# An antibody Fv against a Chloroflexota polysaccharide biosynthesis protein

The target was a polysaccharide biosynthesis protein from Chloroflexota, possibly a single domain of it. Its site combined a helix and the following loop, hydrophobic strand residues, and a stretch near the C-terminus.

Target: MTEGKELRVLVILGEGGHTVEMIRLVDLLGPVYRYAYVVVKEESLSEQKIRIPGPIYRINRPQWKVEPRWKVALRYVRLTWQSMWILARARPQVILQSGPGLAVPLSLLGKLLGARVIYVENGARVRHPSLTGRIMYRFADLFFVQWPELQEHVFPNAIYAGMLHGGLGSSEKGDGA

Starting Fv: VH: QVQLVQSGAEVKKPGASVKVSCKASGYNIMFGVMHWVRQAPGQGLEWIGKIVPLLDVTHFNQKFEDRATLTVDRSTSTVYMELSSLRSEDTAVYYCAKIEGLGLAYWGQGTTVTVSS VL: DIQMTQSPSSLSASVGDRVTITCRTSGNTNSYLAWYQQKPGKAPKLLIYNTNILEDAVPSRFSGSGSGTDYTLTISSLQPEDFATYYCQHYGSSRFTFGGGTKVEIK

This is the structural model for those sequences.
């Protein structure tokens, strides 16, 4: 039995707040799309929060600290390879992410392959943008902020959407607050 | 608090089109999923379709795919449902409804569309 | 599309009665099923989502159960305000489907 066309959505889960925000967004969209998730191998809690099942792909965190150039290059080769492998397997039409920085190569490569990239600046960023946000502001097809100060002073073309975790822009049942 | 306010009743002739508006307040319309449901007199609920502005996609009941159009205007926080090639069996009350989590928790007041010659 | 069959189409009951409404689906909904209440002249009201989770402010006399293709809504002790039409609704695919409705009338 063939349903109508199902959109393939790749969701990049980071750590802590990134994961909470992305899972909330997936829950708001509902169980109607073909979701796949990208998780960080070095962090184990994110995939436990997934409520709408889908394939899980794992990626290593590139080291952010200054290191010899050859070590940094090797880590980015691995990251690029992992990203291309994920894109070949998942074949996403949409990439959802809020960071962290490891999501940037995956998102940029995905966009080159025709995926729409949707970025939501982390809710912890009230007045000061993330580095990932500064990069993705130039390349995302839709760019959301959760605080009006970021739209007013840093990202004028961003969409102010309110908080994903309760508040004005979106809500989740049972939030209580 | 979330509120959905729909446009007023419409009377149309067969073959015409109708465009019903649903003005949303209390949330950012780009993060919501808006559904349209109709109910003919004395009949049950029939799902027409939905719009997902975050993903820039629409989905329709197969019955309406070639006649229905859903659009969103972020500046006015309004979703529009247009149904073309109207027939007498399209006479119904049309509702917009917002999904909250996994159910349609917020509903508009309804818009009566009457199709008669 | 998944077809939804509600039974009964109508029933008569007295205040205090236990009422059970069933919803049978043509395919597995993976528990993505909701129940709505509608009174004449008003928009539907969400009662239950995800088979058995009560919407906020819904009285505990309402409960839902089921899995696979068979689902039930139960009102443990019918109250005067519960006389209405009830609909099940599937939302586990990109296309939503409503059942035909069950009218609960006063005996």
């Amino acid at each position: 039995m063939t349903e109508g066309k199902e959109l393939r959505v790749l969701v990049i889960l980071g750590e802590g707040g990134h994961t909470v925000e992305m899972i909330r967004l997936v829950d708001l969209l509902g169980p109607v799309y073909r979701y796949a998730y990208v998780v960080v191998k070095e962090e184990s809690l994110s995939e436990q929060k997934i409520r709408i099942p889908g394939p899980i792909y794992r990626i290593n965190r590139p080291q952010w600290k200054v290191e010899p150039r050859w070590k940094v290059a090797l880590r980015y080769v691995r990251l690029t390879w992992q990203s291309m492998w994920i894109l070949a397997r998942a074949r996403p039409q949409v990439i959802l992410q809020s960071g962290p920085g490891l999501a940037v190569p995956l998102s940029l490569l995905g966009k080159l392959l025709g995926a729409r990239v949707i970025y939501v600046e982390n809710g912890a960023r009230v007045r000061h943008p993330s580095l990932t946000g500064r990069i993705m502001y130039r390349f995302a097809d839709l760019f959301f902020v959760q605080w009006p100060e970021l739209q007013e002073h840093v990202f004028p073309n961003a969409i102010y959407a309110g908080m994903l975790h309760g508040g004005l822009g979106s809500s989740e049942k049972g939030d209580g607050a | 608090q979330v509120q959905l306010v729909q446009s007023g009743a419409e009377v149309k002739k067969p073959g015409a089109s109708v465009k019903v508006s649903c003005k949303a307040s209390g949330y950012n319309i780009m993060f919501g999923v808006m559904h349209w449901v109709r109910q003919a007199p004395g009949q049950g609920l029939e799902w027409i379709g939905k719009i997902v502005p975050l993903l820039d996609v629409t989905h329709f009941n197969q019955k309406f795919e070639d006649r229905a159009t859903l659009t969103v205007d972020r500046s006015t926080s309004t979703v529009y449902m247009e149904l073309s090639s109207l027939r007498s069996e399209d006479t119904a009350v049309y509702y917009c409804a917002k999904i909250e989590g996994l159910g349609l928790a917020y509903w508009g007041q309804g818009t009566t569309v009457t199709v008669s010659s | 599309d998944i077809q939804m069959t509600q039974s009964p189409s109508s029933l008569s009951a007295s205040v205090g009665d236990r009422v059970t409404i069933t919803c049978r689906t043509s395919g597995n909904t993976n528990s993505y099923l909701a129940w709505y209440q509608q009174k004449p002249g008003k928009a539907p009201k969400l009662l239950i989502y995800n088979t058995n989770i009560l919407e906020d402010a819904v009285p505990s006399r309402f409960s839902g159960s089921g899995s696979g293709t068979d689902y039930t809504l139960t009102i443990s002790s019918l109250q005067p305000e519960d006389f209405a039409t009830y609909y099940c609704q599937h939302y586990g695919s990109s296309r939503f489907t409503f059942g035909g409705g069950t009218k609960v009338e006063i005996k």

All structures and binding outcomes here were computed, and none was measured in an assay. Numbering runs sequentially along each chain; binder residues are marked VH or VL, and unmarked residues are the target's.

## The VH loops

The first variant was VH V57D in CDR-H2, where valine only grazed Leu7 and Tyr33. It was predicted to bind better and became the current lead. The aspartate hydrogen-bonded to Tyr33, probably giving the tyrosine hydroxyl a partner that valine could not provide.

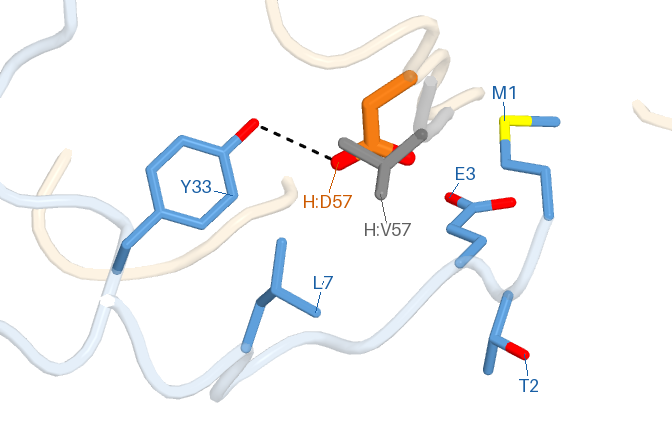
VH V57D near Leu7 and Tyr33, with the old side chain gray, the new one orange and target residues blue. Throughout, dashed lines are the polar contacts of just the one model drawn; the discussion ignores those that don't recur across predictions.

VH L54R+E100I replaced a CDR-H2 leucine lying against Leu25, Leu29, Ile118 and Phe144, and a CDR-H3 glutamate salt-bridged to Arg24. The pair was expected to be a far weaker binder and was dropped. The model could not place it reliably. A charge in that hydrophobic patch was a plausible cause, though neither substitution was tested alone.

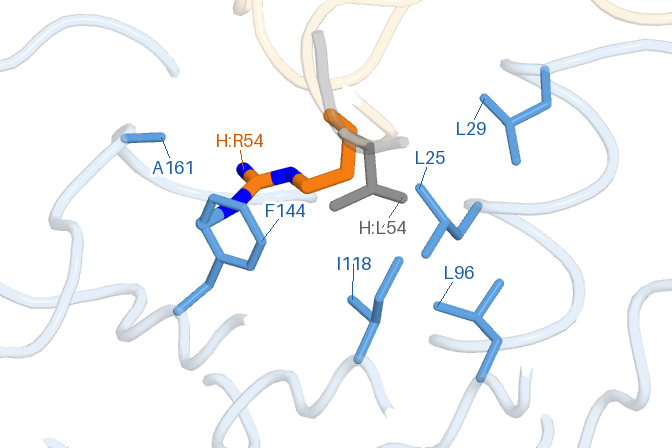
VH L54R beside Leu25, Leu29, Ile118 and Phe144.

VH F31W+E100S changed the same glutamate along with a CDR-H1 phenylalanine nestled among Leu25, Val120, Phe144, Ala161 and Leu164. This variant was a better predicted binder, and both substitutions were kept. In a shifted pose, the tryptophan retained those neighbors and hydrogen-bonded to the backbone at Gly162 and Met163, while the serine skimmed Asp27 through Pro31. The indole, both hydrophobic and a hydrogen-bond donor, seemed well suited here, but its share of the gain was unresolved. The Arg24 salt bridge was evidently dispensable in this combination.

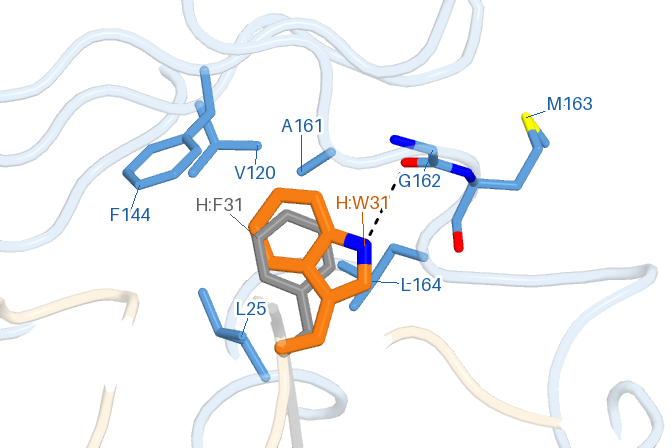
VH F31W among Leu25, Val120, Phe144 and Ala161 through Leu164.

## Around the Pro31 loop

VL F96P replaced a CDR-L3 ring resting on Val32. It was predicted to bind worse and was set aside. Proline made no lasting contact, the pose moved, and VH Val52 and VH Leu102 lost their packing. The ring may have helped position the neighboring loops.

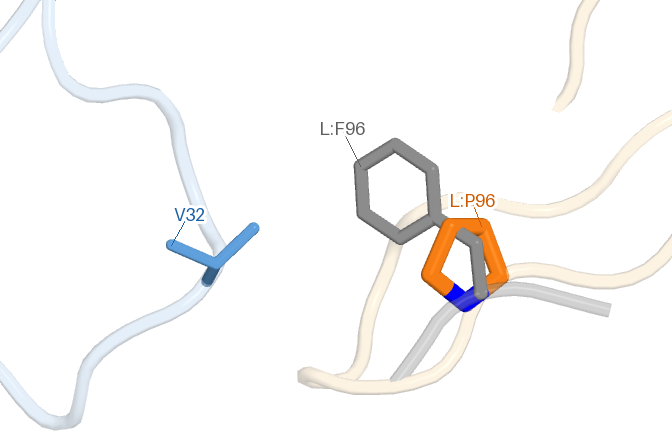
VL F96P near Val32.

VH I99Y+VL T51A altered CDR-H3 and CDR-L2 residues with no consistent target contact. The score was about level, so the current lead stayed. Tyrosine reached Leu28, Leu29 and Gly30, while alanine remained out of contact. The pose shifted and VH Val52 and VH Leu102 lost their packing, perhaps cancelling any gain.

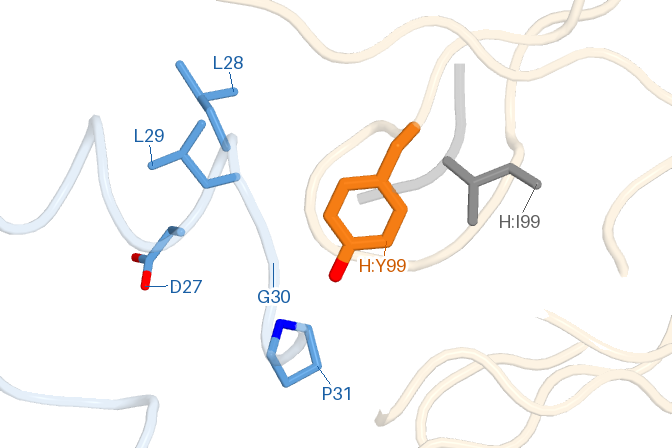
VH I99Y beside Asp27 through Pro31.

VL S93G removed a CDR-L3 side chain that brushed Glu6, Pro31 and Val32. It was expected to be a stronger binder and was carried forward. The glycine formed a main-chain hydrogen bond with Pro31, likely because its small size and flexibility let the backbones meet.

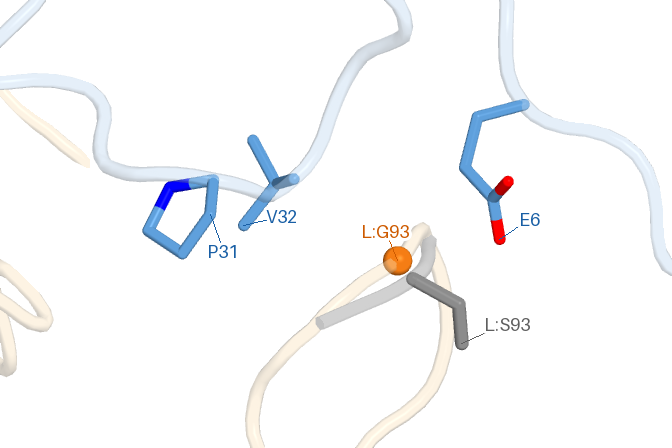
VL S93G near Glu6, Pro31 and Val32.

In VH G32A+VL S94A, the CDR-H1 glycine had lightly touched Leu28 and Leu29, and the CDR-L3 serine had a backbone hydrogen bond with Glu6. The pair was superior by the score and became the current lead. VH Ala32 still only grazed Leu28, while VL Ala94 lay against Lys5 and Glu6. Elsewhere, VL Asp56 gained a salt bridge to Lys173 and VL Phe96 left Val32. Better nonpolar fit or the new ion pair could have contributed.

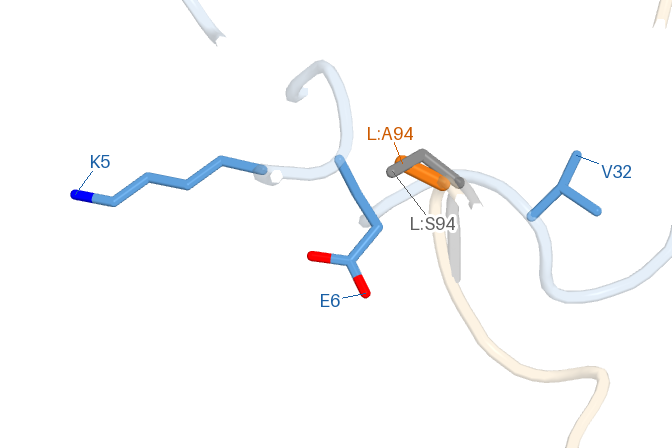
VL S94A near Lys5, Glu6 and Val32.

## The strands and the C-terminal stretch

VH L55Y+VL G93W replaced that CDR-L3 glycine and a CDR-H2 leucine that contacted Tyr33, Val94 and Ile118 and made a backbone hydrogen bond with Arg116. Predicted binding was far worse, and both were discarded. The pose moved, leaving tyrosine against Ile118 and Leu142 and tryptophan against Arg34. The hydrogen bonds to Arg116 and Pro31 disappeared, and VH Leu54 lost Leu25 and Leu96. Either ring may have been too bulky.

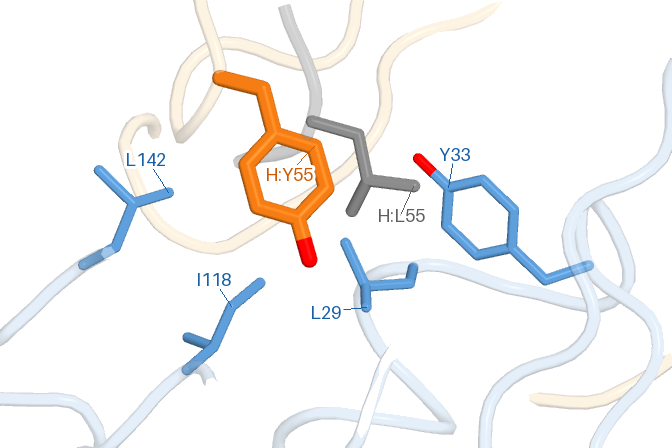
VH L55Y near Leu29, Tyr33, Ile118 and Leu142, with the old binder laid onto the new pose.

VH L104Y+VL D56W changed a CDR-H3 leucine touching Glu172 and the CDR-L2 aspartate paired with Lys173. Predicted binding was essentially unchanged, and neither was adopted. Tyrosine met Asp175, while tryptophan found no stable partner. The lost salt bridge was therefore either of little value or compensated.

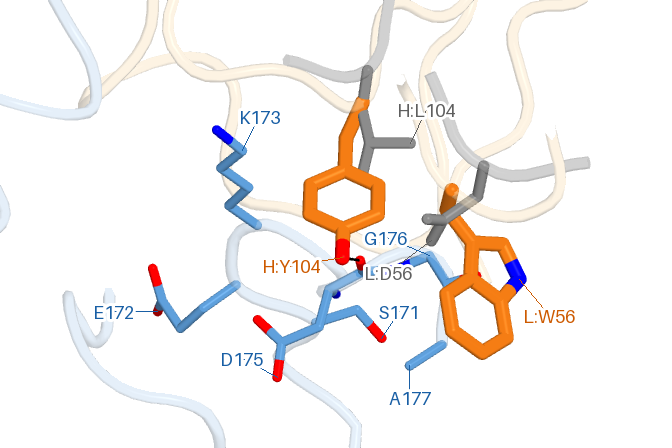
VH L104Y+VL D56W beside Ser171 through Lys173 and Asp175 through Ala177.

## The face of the helix and its loop

VH V33I+G101L enlarged a CDR-H1 valine set against Leu29 and a CDR-H3 glycine just reaching Pro31. The result was a much poorer predicted binder and was rejected. Isoleucine added Val32, but leucine only skimmed Asp27, Gly30 and Arg51. VH Asn28 and framework VH Arg74 lost hydrogen bonds to the Met163 and Tyr160 backbone, suggesting that the added bulk disturbed the wider fit.

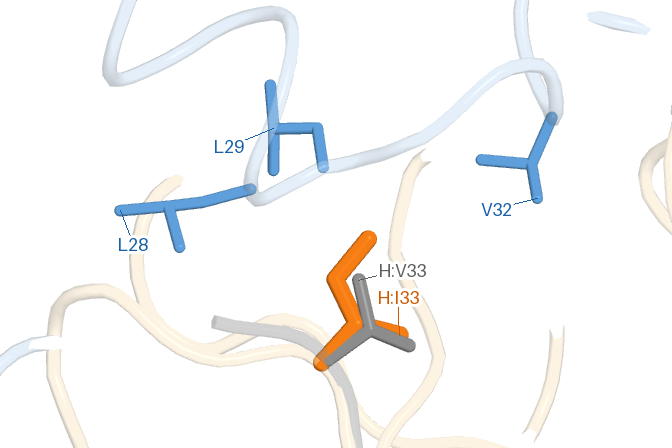
VH V33I near Leu28, Leu29 and Val32.

VH Y27F+L102E altered a CDR-H1 tyrosine at the fringe of Leu168 and a CDR-H3 leucine lying against Asp27 and Ile52. It was inferior by the score and was not kept. Phenylalanine held no contact, and glutamate only brushed Pro31. A carboxylate would be expected to repel Asp27 and suit Ile52 poorly, although the lost tyrosine hydroxyl may also have mattered.

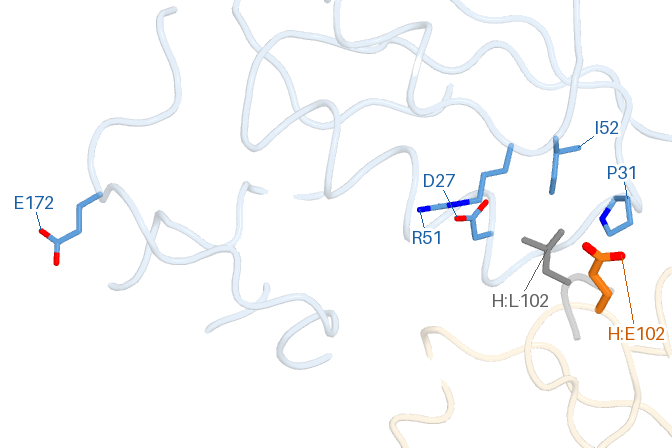
VH L102E near Asp27, Pro31, Arg51 and Ile52.

VL Y91R replaced a CDR-L3 ring leaning on Pro31. It was predicted to bind worse, leaving the current lead in place. Arginine still reached Pro31, but the VL Gly93 hydrogen bond and VL Asp56 salt bridge vanished. A flat ring probably seated the proline better than a flexible, charged chain.

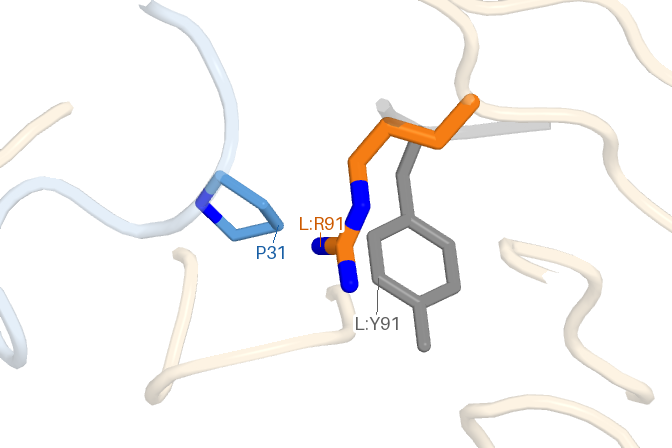
VL Y91R beside Pro31.

VH S100G removed the serine side chain that skimmed Asp27 through Pro31. It was expected to be a weaker binder and was dropped. Glycine kept no regular contact, and VH Asn28 and VH Arg74 lost their bonds to the Met163 and Tyr160 backbone. The local contacts did not explain this; a looser CDR-H3 was one possibility.

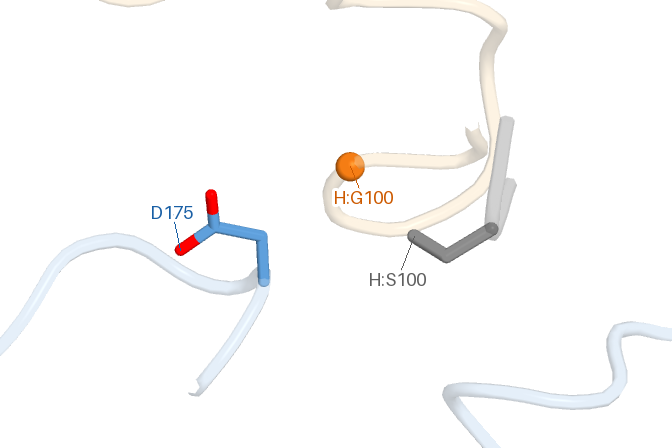
VH S100G with Asp175, the old binder laid onto the new pose.

## The Phe144 patch

VH M30E+P53L changed a CDR-H1 methionine touching Ala161 and a CDR-H2 proline grazing Phe144. The variant was a poorer predicted binder and was set aside. Glutamate contacted Phe144, Ile159 and Ala161, while leucine lightly met Leu142 and Phe144. VH Trp31 lost its Phe144 packing and Met163 hydrogen bond. Charge on this nonpolar surface, or loss of the proline's rigidity, may have unsettled it.

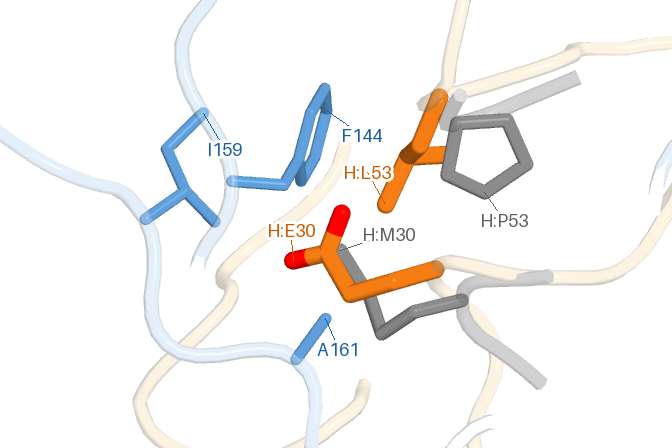
VH M30E+P53L near Phe144, Ile159 and Ala161.

## What the target wants

The best design carried VH F31W+G32A+V57D+E100S and VL S93G+S94A. It was predicted to bind far better than the starting Fv, with a confidently modelled interface.

Final Fv: VH: QVQLVQSGAEVKKPGASVKVSCKASGYNIMWAVMHWVRQAPGQGLEWIGKIVPLLDDTHFNQKFEDRATLTVDRSTSTVYMELSSLRSEDTAVYYCAKISGLGLAYWGQGTTVTVSS VL: DIQMTQSPSSLSASVGDRVTITCRTSGNTNSYLAWYQQKPGKAPKLLIYNTNILEDAVPSRFSGSGSGTDYTLTISSLQPEDFATYYCQHYGGARFTFGGGTKVEIK

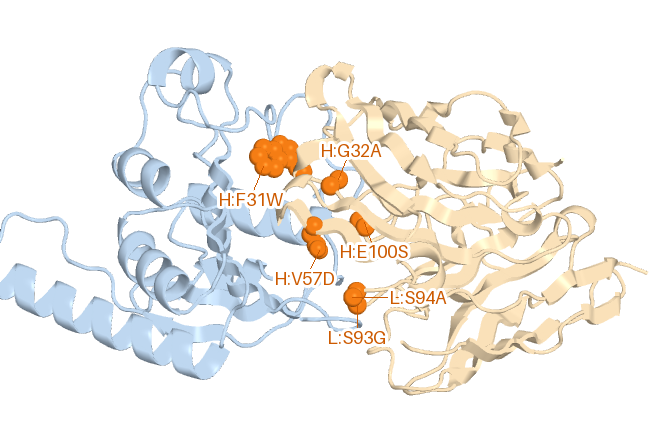
The final complex, with the target pale blue, the binder pale orange and side chains that differ from the start as orange spheres.

The predictions favored a hydrophobic center, with VH Trp31 among Leu25, Val120 and Phe144, and VH Leu54 and VH Leu55 covering Leu29, Val94, Leu96 and Ile118. Hydrogen bonds bordered it: VH Asp57 to Tyr33, and VH Asn28, VH Trp31 and VH Arg74 to the backbone from Tyr160 to Met163.

Around the Pro31 loop, they favored aromatics at VL 91 and VL 96, glycine at VL 93 and serine over glycine at VH 100. The best design also had alanines at VH 32 and VL 94, and leucine at VH 102.

Variants with new charges on nonpolar contacts (VH 30, 54 and 102, VL 91) or extra bulk at close approaches (VH 33, 55 and 101, VL 93) were disfavored, though most of those substitutions were tested only in pairs. The salt bridge to Arg24 and that from VL Asp56 to Lys173 appeared optional.